The target is Maturase K from Bacillaceae: MSLQELSRFDVLQSQFKVDDLGIPPEKQKILDRLFHFLYEYTDLLYLSFIREEVLVQYLQYHAKNHFRILSFSEVVKDLKFFIWFLKNKKEINCVIDLDFSLLHINLWKEL

The starting binder is an antibody Fv: VH: QVQLVQSGAEVKKPGASVKVSCKAFGYTFTDHAIHWVRQAPGQGLEWVGWINPRSGFTNYAQKFQGRVTMTRDTSISTAYMELSRLRSDDTAVYYCARRGLEGEALAIWGQGTMVTVSS VL: DIQMTQSPSSVSASVGDRVTIACRASESVRSILNWYQQRPGKAPQLLIYAASNLQSGVPSRFSGSGSGTDFTLTINSLQPEDFATYYCQQSYREPWTFGGGTKLEIK

The two are predicted to dock like this:
């Protein structure tokens, strides 16, 4: 047991905690999916360093999933809510400008 | 103390493969990706790719796709980078590195492993 | 790939001088730009992360600034141990890329 260093799991997970009652269970599932993706498939530690490439990688991850458990529209809903969450609950100032129509045609349909 | 310790220097012939190891100390190995960066003699730094030691997920620079394989053994907290079909221009010092706790930059570096490819 | 261009490629300076090193990205990297110092025969050492944040243990004479495409590393009052090669590096988009380096030599 390390007494000196918080784990990356704990540091990243703590940033997904919301202290108000306004997050319904469906939206909590979105945050859980984003947390899992960020923890397992990126080296990100702080949400303030989120960038457009990471969000595109989330879409690629689901597009490459053999079973495509989430549809394109569901992945877009995940990303739109996460961008809202970053701005409104975490006050993260990064401007993210994704063109989901181009991502559908150029990335999702090509995978 | 967080530390990355790499295997010793290697001399290889063109067409061979090399596997460099990187042993982690002082932290939970599965918590942080291991990145690999190389530097040819007298040249700048070139990113090779990274591995997530927890999942085994890898991502490689396109230049190395098909020739590099990154693996790990979590039981001994060790990451590996294997480069195949070696050419003379693969001669370089190969570093493993880990991000720091404060940002997305590579704060912890191994000492480097010189790989020389010569006929 | 995002190209990182450093200037100058080398600079001669004296102890006590102020030195400025520039780094330009071929497209915006926001503020996800890092600076490293490399002494001869040693691994790189992180100086600055996210454009302007000083890594723990790095002397306050080092500072970074910039965002988007244009970044600067400044060393105030050079010390003998500062004679090394300096690299900028973006971690905004894979493949991560480094500048060509700036070699700082004693005058």
């Amino acid at each position: 047991m390390s007494l000196q260093e918080l784990s990356r799991f704990d540091v990243l997970q703590s940033q997904f905690k919301v202290d108000d009652l306004g997050i319904p269970p469906e939206k909590q599932k979105i945050l859980d999916r984003l947390f899992h993706f960020l923890y397992e498939y990126t080296d990100l530690l702080y949400l303030s360093f989120i960038r457009e490439e990471v969000l595109v990688q989330y879409l690629q991850y689901h597009a490459k999933n053999h079973f495509r458990i989430l549809s394109f529209s569901e992945v877009v809903k995940d990303l739109k809510f996460f961008i809202w969450f970053l701005k409104n609950k975490k006050e993260i100032n990064c401007v993210i400008d994704l063109d989901f129509s181009l991502l559908h045609i150029n990335l999702w349909k090509e995978l | 103390q967080v530390q990355l310790v790499q295997s010793g220097a290697e001399v290889k012939k063109p067409g061979a493969s090399v596997k460099v190891s990187c042993k982690a100390f002082g932290y939970t190995f599965t918590d942080h990706a291991i990145h690999w960066v190389r530097q040819a003699p007298g040249q700048g730094l070139e990113w090779v790719g990274w591995i997530n030691p927890r999942s085994g997920f890898t991502n490689y620079a396109q230049k190395f796709q098909g020739r590099v394989t990154m693996t790990r053994d979590t039981s001994i907290s060790t990451a590996y980078m294997e480069l195949s079909r070696l050419r003379s221009d693969d001669t370089a010092v190969y570093y493993c590195a880990r991000r720091g706790l404060e940002g997305e930059a590579l704060a912890i570096w191994g000492q480097g492993t010189m790989v020389t490819v010569s006929s | 790939d995002i190209q990182m261009t450093q200037s100058p490629s080398s600079v001669s300076a004296s102890v006590g001088d102020r030195v400025t090193i520039a780094c330009r990205a071929s497209e915006s990297v926001r503020s996800i730009l890092n600076w490293y110092q490399q002494r001869p025969g040693k691994a790189p050492q992180l100086l600055i992360y996210a454009a302007s944040n000083l890594q723990s243990g790095v002397p306050s004479r080092f500072s970074g600034s910039g965002s988007g495409t244009d970044f600067t590393l400044t060393i105030n009052s050079l010390q003998p141990e500062d004679f090394a090669t300096y690299y900028c590096q973006q971690s905004y988009r894979e493949p991560w890329t480094f500048g060509g380096g700036t070699k700082l030599e004693i005058k």

The site centres on target residues Y39 to E53, a loop and its flanking helices, together with E5 to F9. Binder residues carry H: or L: for the heavy or light chain, target residues have no prefix, and numbering is sequential along each chain.

All structures and outcomes here are computed predictions, unverified by experiment. Each trial mutates the best design so far, called the reference.

## Trial 1: L:Y92F

After L:Y92F, how well does this binder bind?

Prediction: Probably far less well than before. In CDR-L3, L:Y92 rests against target R51 and hydrogen-bonds to it through its own backbone. Phenylalanine removes only the hydroxyl, yet the variant has no reliable pose, which these contacts do not explain.

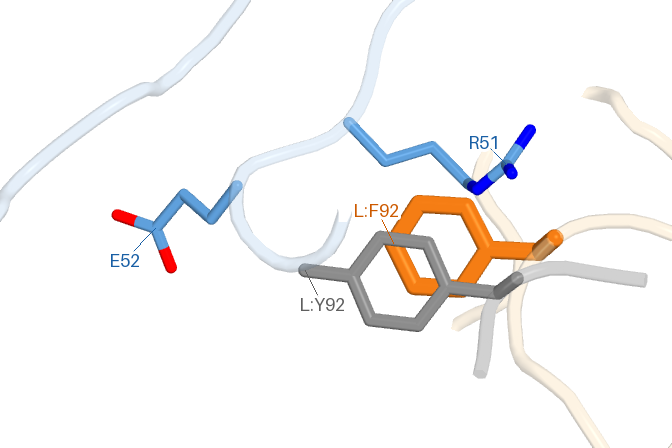
L:Y92F with target R51 and E52, showing the old side chain in gray, the new in orange and target residues in blue. The close-ups each come from a single predicted structure, whose polar contacts are dashed; some don't hold up in repeat predictions, and the text doesn't count them.

## Trial 2: H:N52L

Might the H:N52L variant be expected to bind the target more poorly?

Prediction: Yes, much poorer binding is expected. H:N52 in CDR-H2 hydrogen-bonds to the backbone of target E40. Leucine is similar in size but cannot make that bond, which may be why the complex becomes uncertain.

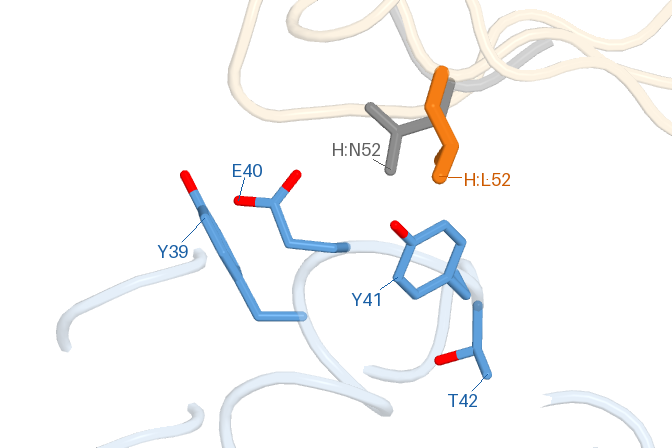
H:N52L overlaid on the reference pose, with target Y39 to T42.

## Trial 3: L:S91F

What does L:S91F do to affinity for the target?

Prediction: Raises it, and this variant becomes the reference. This CDR-L3 residue only grazes target R51 before and after, while hydrogen bonds from H:A33 to target D43 and from H:S55 to target E40 disappear. The contacts do not account for the gain.

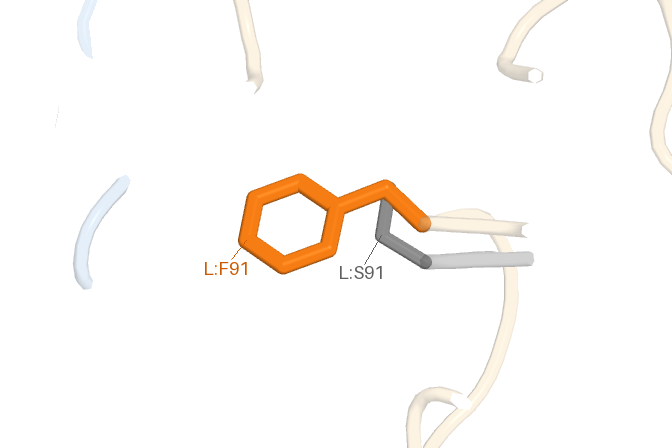
L:S91F, with no target residue near enough to draw.

## Trial 4: H:E102L

Is the interaction with the target likely to be reinforced by H:E102L?

Prediction: No, likely severely undermined. H:E102 in CDR-H3 merely brushes target Y46, yet the leucine variant cannot be placed with confidence. So slight a contact leaves the loss unexplained, though glutamate might support the loop's shape.

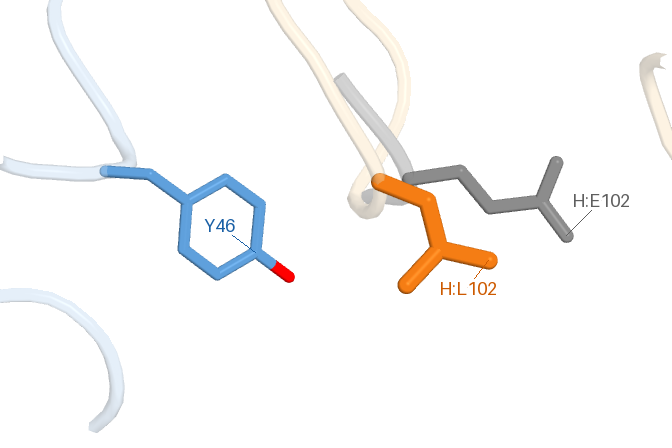
H:E102L overlaid on the reference pose, with target Y46.

## Trial 5: H:E104F

Is H:E104F expected to increase affinity for the target?

Prediction: No; a decrease is expected. H:E104 in CDR-H3 lies against target L44 and F49 and hydrogen-bonds to the backbone of L45 and Y46. Phenylalanine cannot accept those bonds and instead meets target L103 in a shifted pose, where H:D31, H:A33 and H:W50 lose packing contacts. The glutamate seems to hold the binder in register.

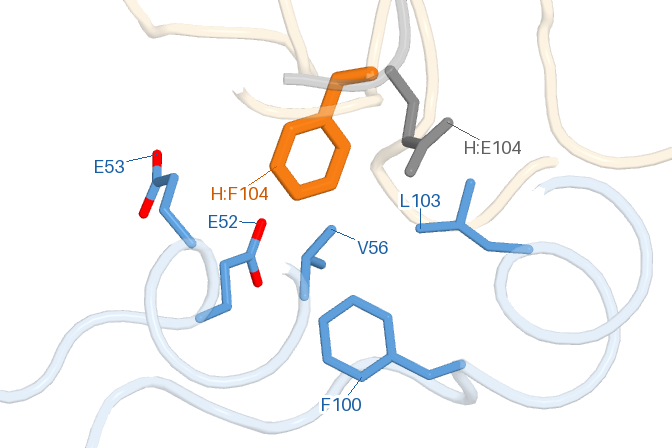
H:E104F with the old binder overlaid on the new pose, near target E52, E53, V56, F100 and L103.

## Trial 6: H:F57R

Is H:F57R positive, negative, or null for affinity?

Prediction: Strongly negative, most likely. H:F57 in CDR-H2 packs against target Y41, and arginine leaves no dependable pose. A flexible, charged side chain is presumably a poor substitute for a ring here.

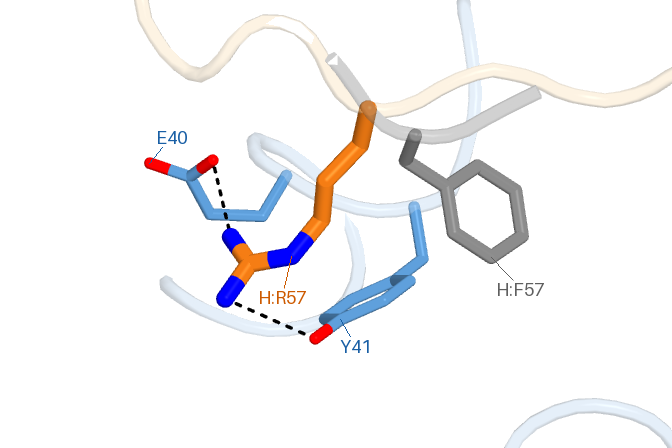
H:F57R with target E40 and Y41.

## Trial 7: L:I32F

After L:I32F, how well does this binder bind?

Prediction: Probably better than before, so the mutation joins L:S91F in the reference. In CDR-L1, isoleucine touches target F49, whereas phenylalanine spans F49 and R51, plausibly because a broad ring suits both aromatic and guanidinium neighbours. Elsewhere, the backbones of H:D31 and H:A33 gain hydrogen bonds to target R8 and D43 respectively, and H:N52 settles against target E40.

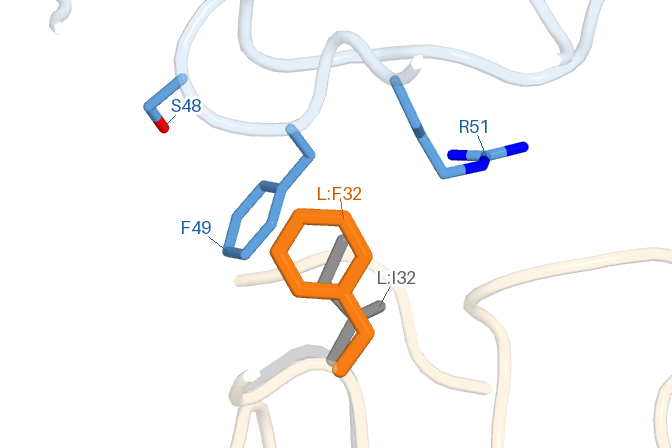
L:I32F with target S48, F49 and R51.

## Trial 8: H:G26Y

Might the H:G26Y variant be expected to bind more poorly?

Prediction: No; binding should be similar, and the reference stands. Neither residue keeps a steady contact with the target from this CDR-H1 position, so the added ring apparently contributes little.

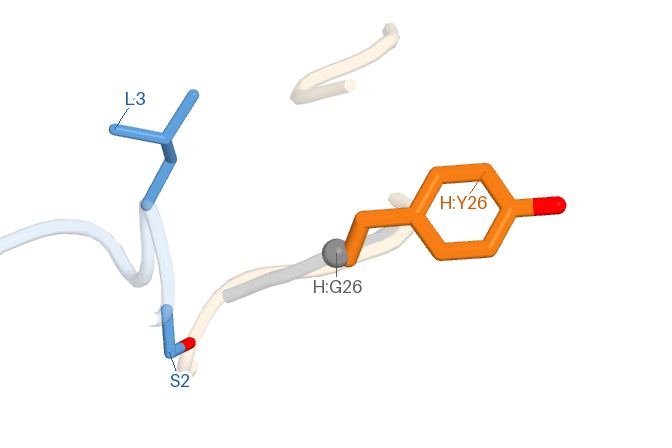
H:G26Y with target S2 and L3.

## Trial 9: H:N52K

What does H:N52K do to affinity?

Prediction: Leaves it about unchanged, so asparagine stays. H:N52 now hydrogen-bonds to the target backbone at Y39, E40 and T42. Lysine keeps the Y39 and T42 bonds but brings its positive charge near target R8. H:R54 and H:S55 lose contacts, while H:L101 gains packing with target L45. Unlike leucine, lysine can donate side-chain hydrogen bonds, which may be why it is tolerated.

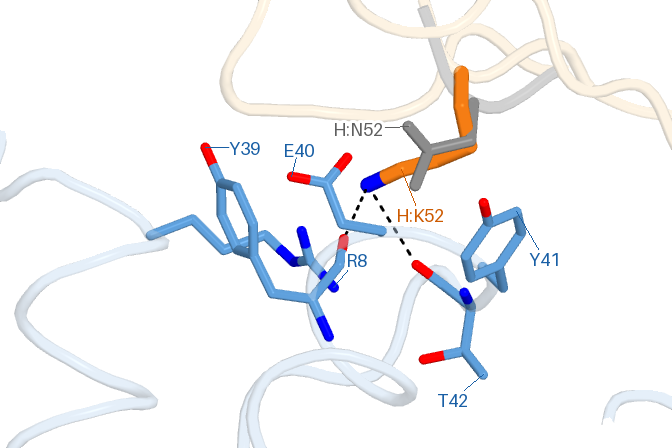
H:N52K with target R8 and Y39 to T42.

## Trial 10: H:F57Y

Is the interaction likely to be reinforced by H:F57Y?

Prediction: No, likely left as is, and the reference keeps phenylalanine. Tyrosine preserves the packing against target Y41, although H:D31 loses its packing with target S7. Set beside the arginine result, this suggests that the ring is what matters.

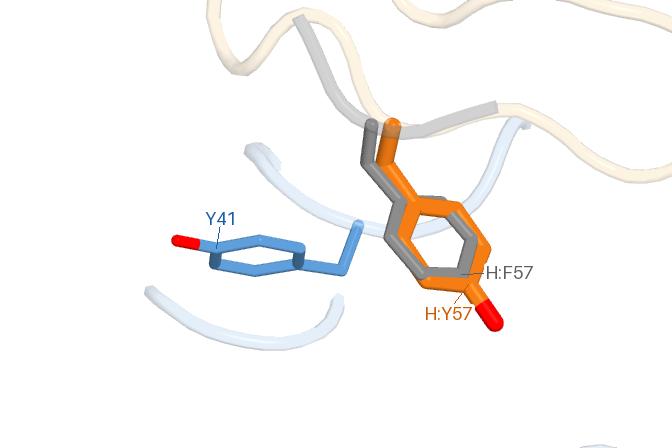
H:F57Y with target Y41.

## Trial 11: H:R99S

Is H:R99S expected to increase affinity?

Prediction: No; a large decrease is expected. H:R99 in CDR-H3 lies along target D43 and L45 and hydrogen-bonds to the D43 backbone. Serine is probably too short to do either, and no convincing pose emerges.

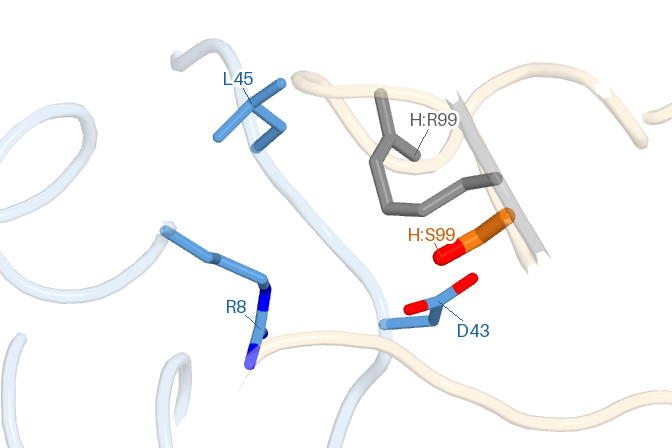
H:R99S overlaid on the reference pose, with target R8, D43 and L45.

## Trial 12: H:R98N

Does H:R98N rate as positive, negative, or null for affinity?

Prediction: Strongly negative, most likely. H:R98 in CDR-H3 forms a salt bridge with target E5. Asparagine lacks both the charge and the reach, a likely reason the binder's placement becomes uncertain.

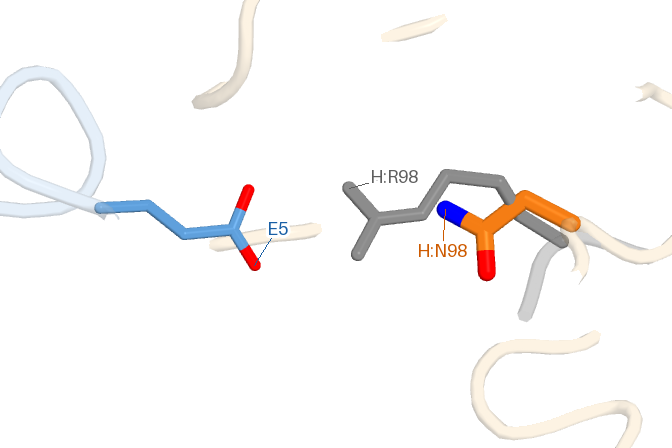
H:R98N overlaid on the reference pose, with target E5.

## Trial 13: H:R54F

After H:R54F, how well does this binder bind?

Prediction: Probably far less well than before. H:R54 in CDR-H2 leans on target Y39 and E40, and phenylalanine yields no trustworthy pose. A ring might suit Y39, but acidic E40 presumably prefers a positive neighbour.

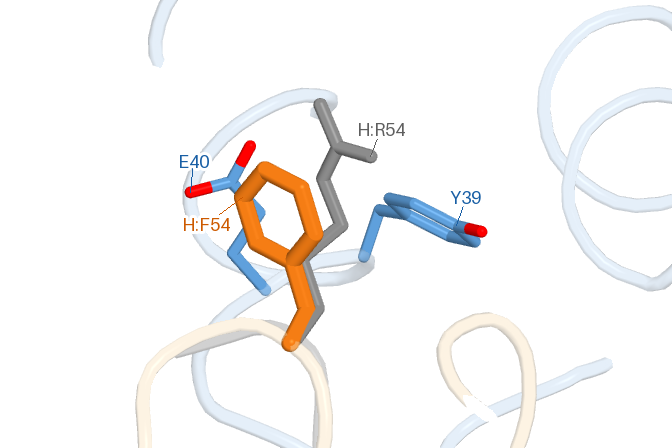
H:R54F overlaid on the reference pose, with target Y39 and E40.

## Trial 14: H:G26A

Might the H:G26A variant be expected to bind more poorly?

Prediction: No; binding should be similar, and glycine stays. Like glycine and tyrosine, alanine makes no lasting target contact here, suggesting that size matters little at this position.

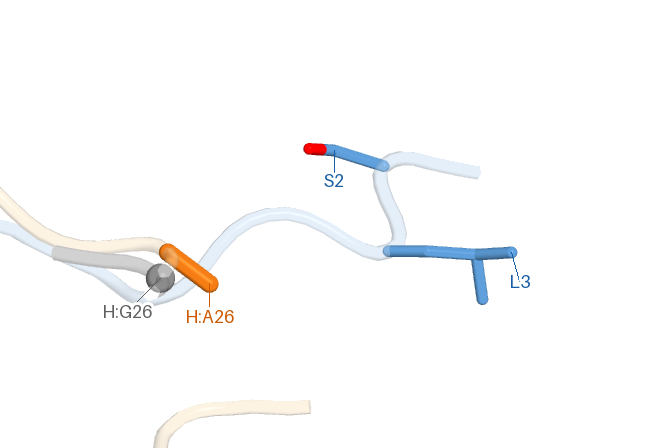
H:G26A with target S2 and L3.

## Trial 15: H:A33G

What does H:A33G do to affinity?

Prediction: Raises it, and the variant becomes the reference. This CDR-H1 residue keeps its backbone hydrogen bond to target D43 but stops packing against it, while H:W50 gains that contact. Removing the methyl group may let the tryptophan and D43 draw closer.

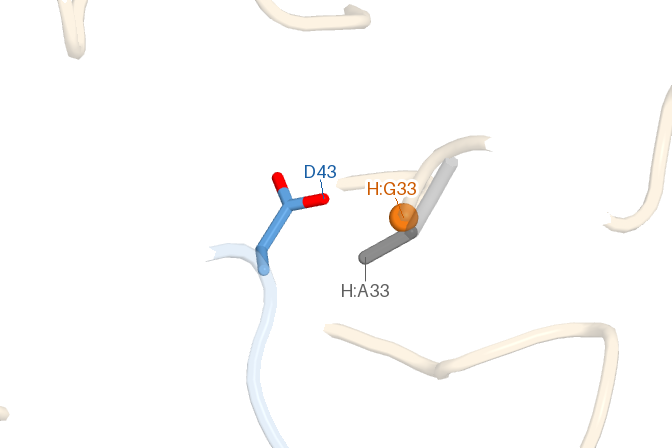
H:A33G with target D43.

## What the target wants

The best design combines L:S91F, L:I32F and H:A33G and is predicted to bind far better than the start: VH: QVQLVQSGAEVKKPGASVKVSCKAFGYTFTDHGIHWVRQAPGQGLEWVGWINPRSGFTNYAQKFQGRVTMTRDTSISTAYMELSRLRSDDTAVYYCARRGLEGEALAIWGQGTMVTVSS VL: DIQMTQSPSSVSASVGDRVTIACRASESVRSFLNWYQQRPGKAPQLLIYAASNLQSGVPSRFSGSGSGTDFTLTINSLQPEDFATYYCQQFYREPWTFGGGTKLEIK

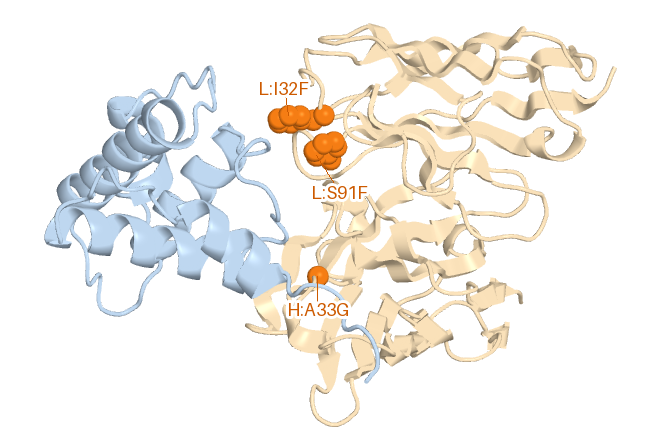
The whole final complex, with the target pale blue, the binder pale orange and side chains that differ from the start as orange spheres.

The predictions favor polar heavy-chain side chains that grip the target's backbone: a hydrogen-bond donor at H:52 (asparagine or lysine), a long arginine at H:99 and glutamate at H:104. They also favor arginine at H:98 and H:54, beside target E5 and E40 respectively.

Aromatic rings are favored at H:57 against target Y41, at L:32 across target F49 and R51, and at L:91, which also meets F49 in the final model. Glycine is preferred to alanine at H:33, beside target D43, while H:26 appears indifferent to the residues tried.

The predictions argue against swapping the polar anchors for hydrophobic or shorter side chains, or the ring at H:57 for arginine. They also favor keeping L:Y92 and H:E102, which seem to matter more than their contacts reveal.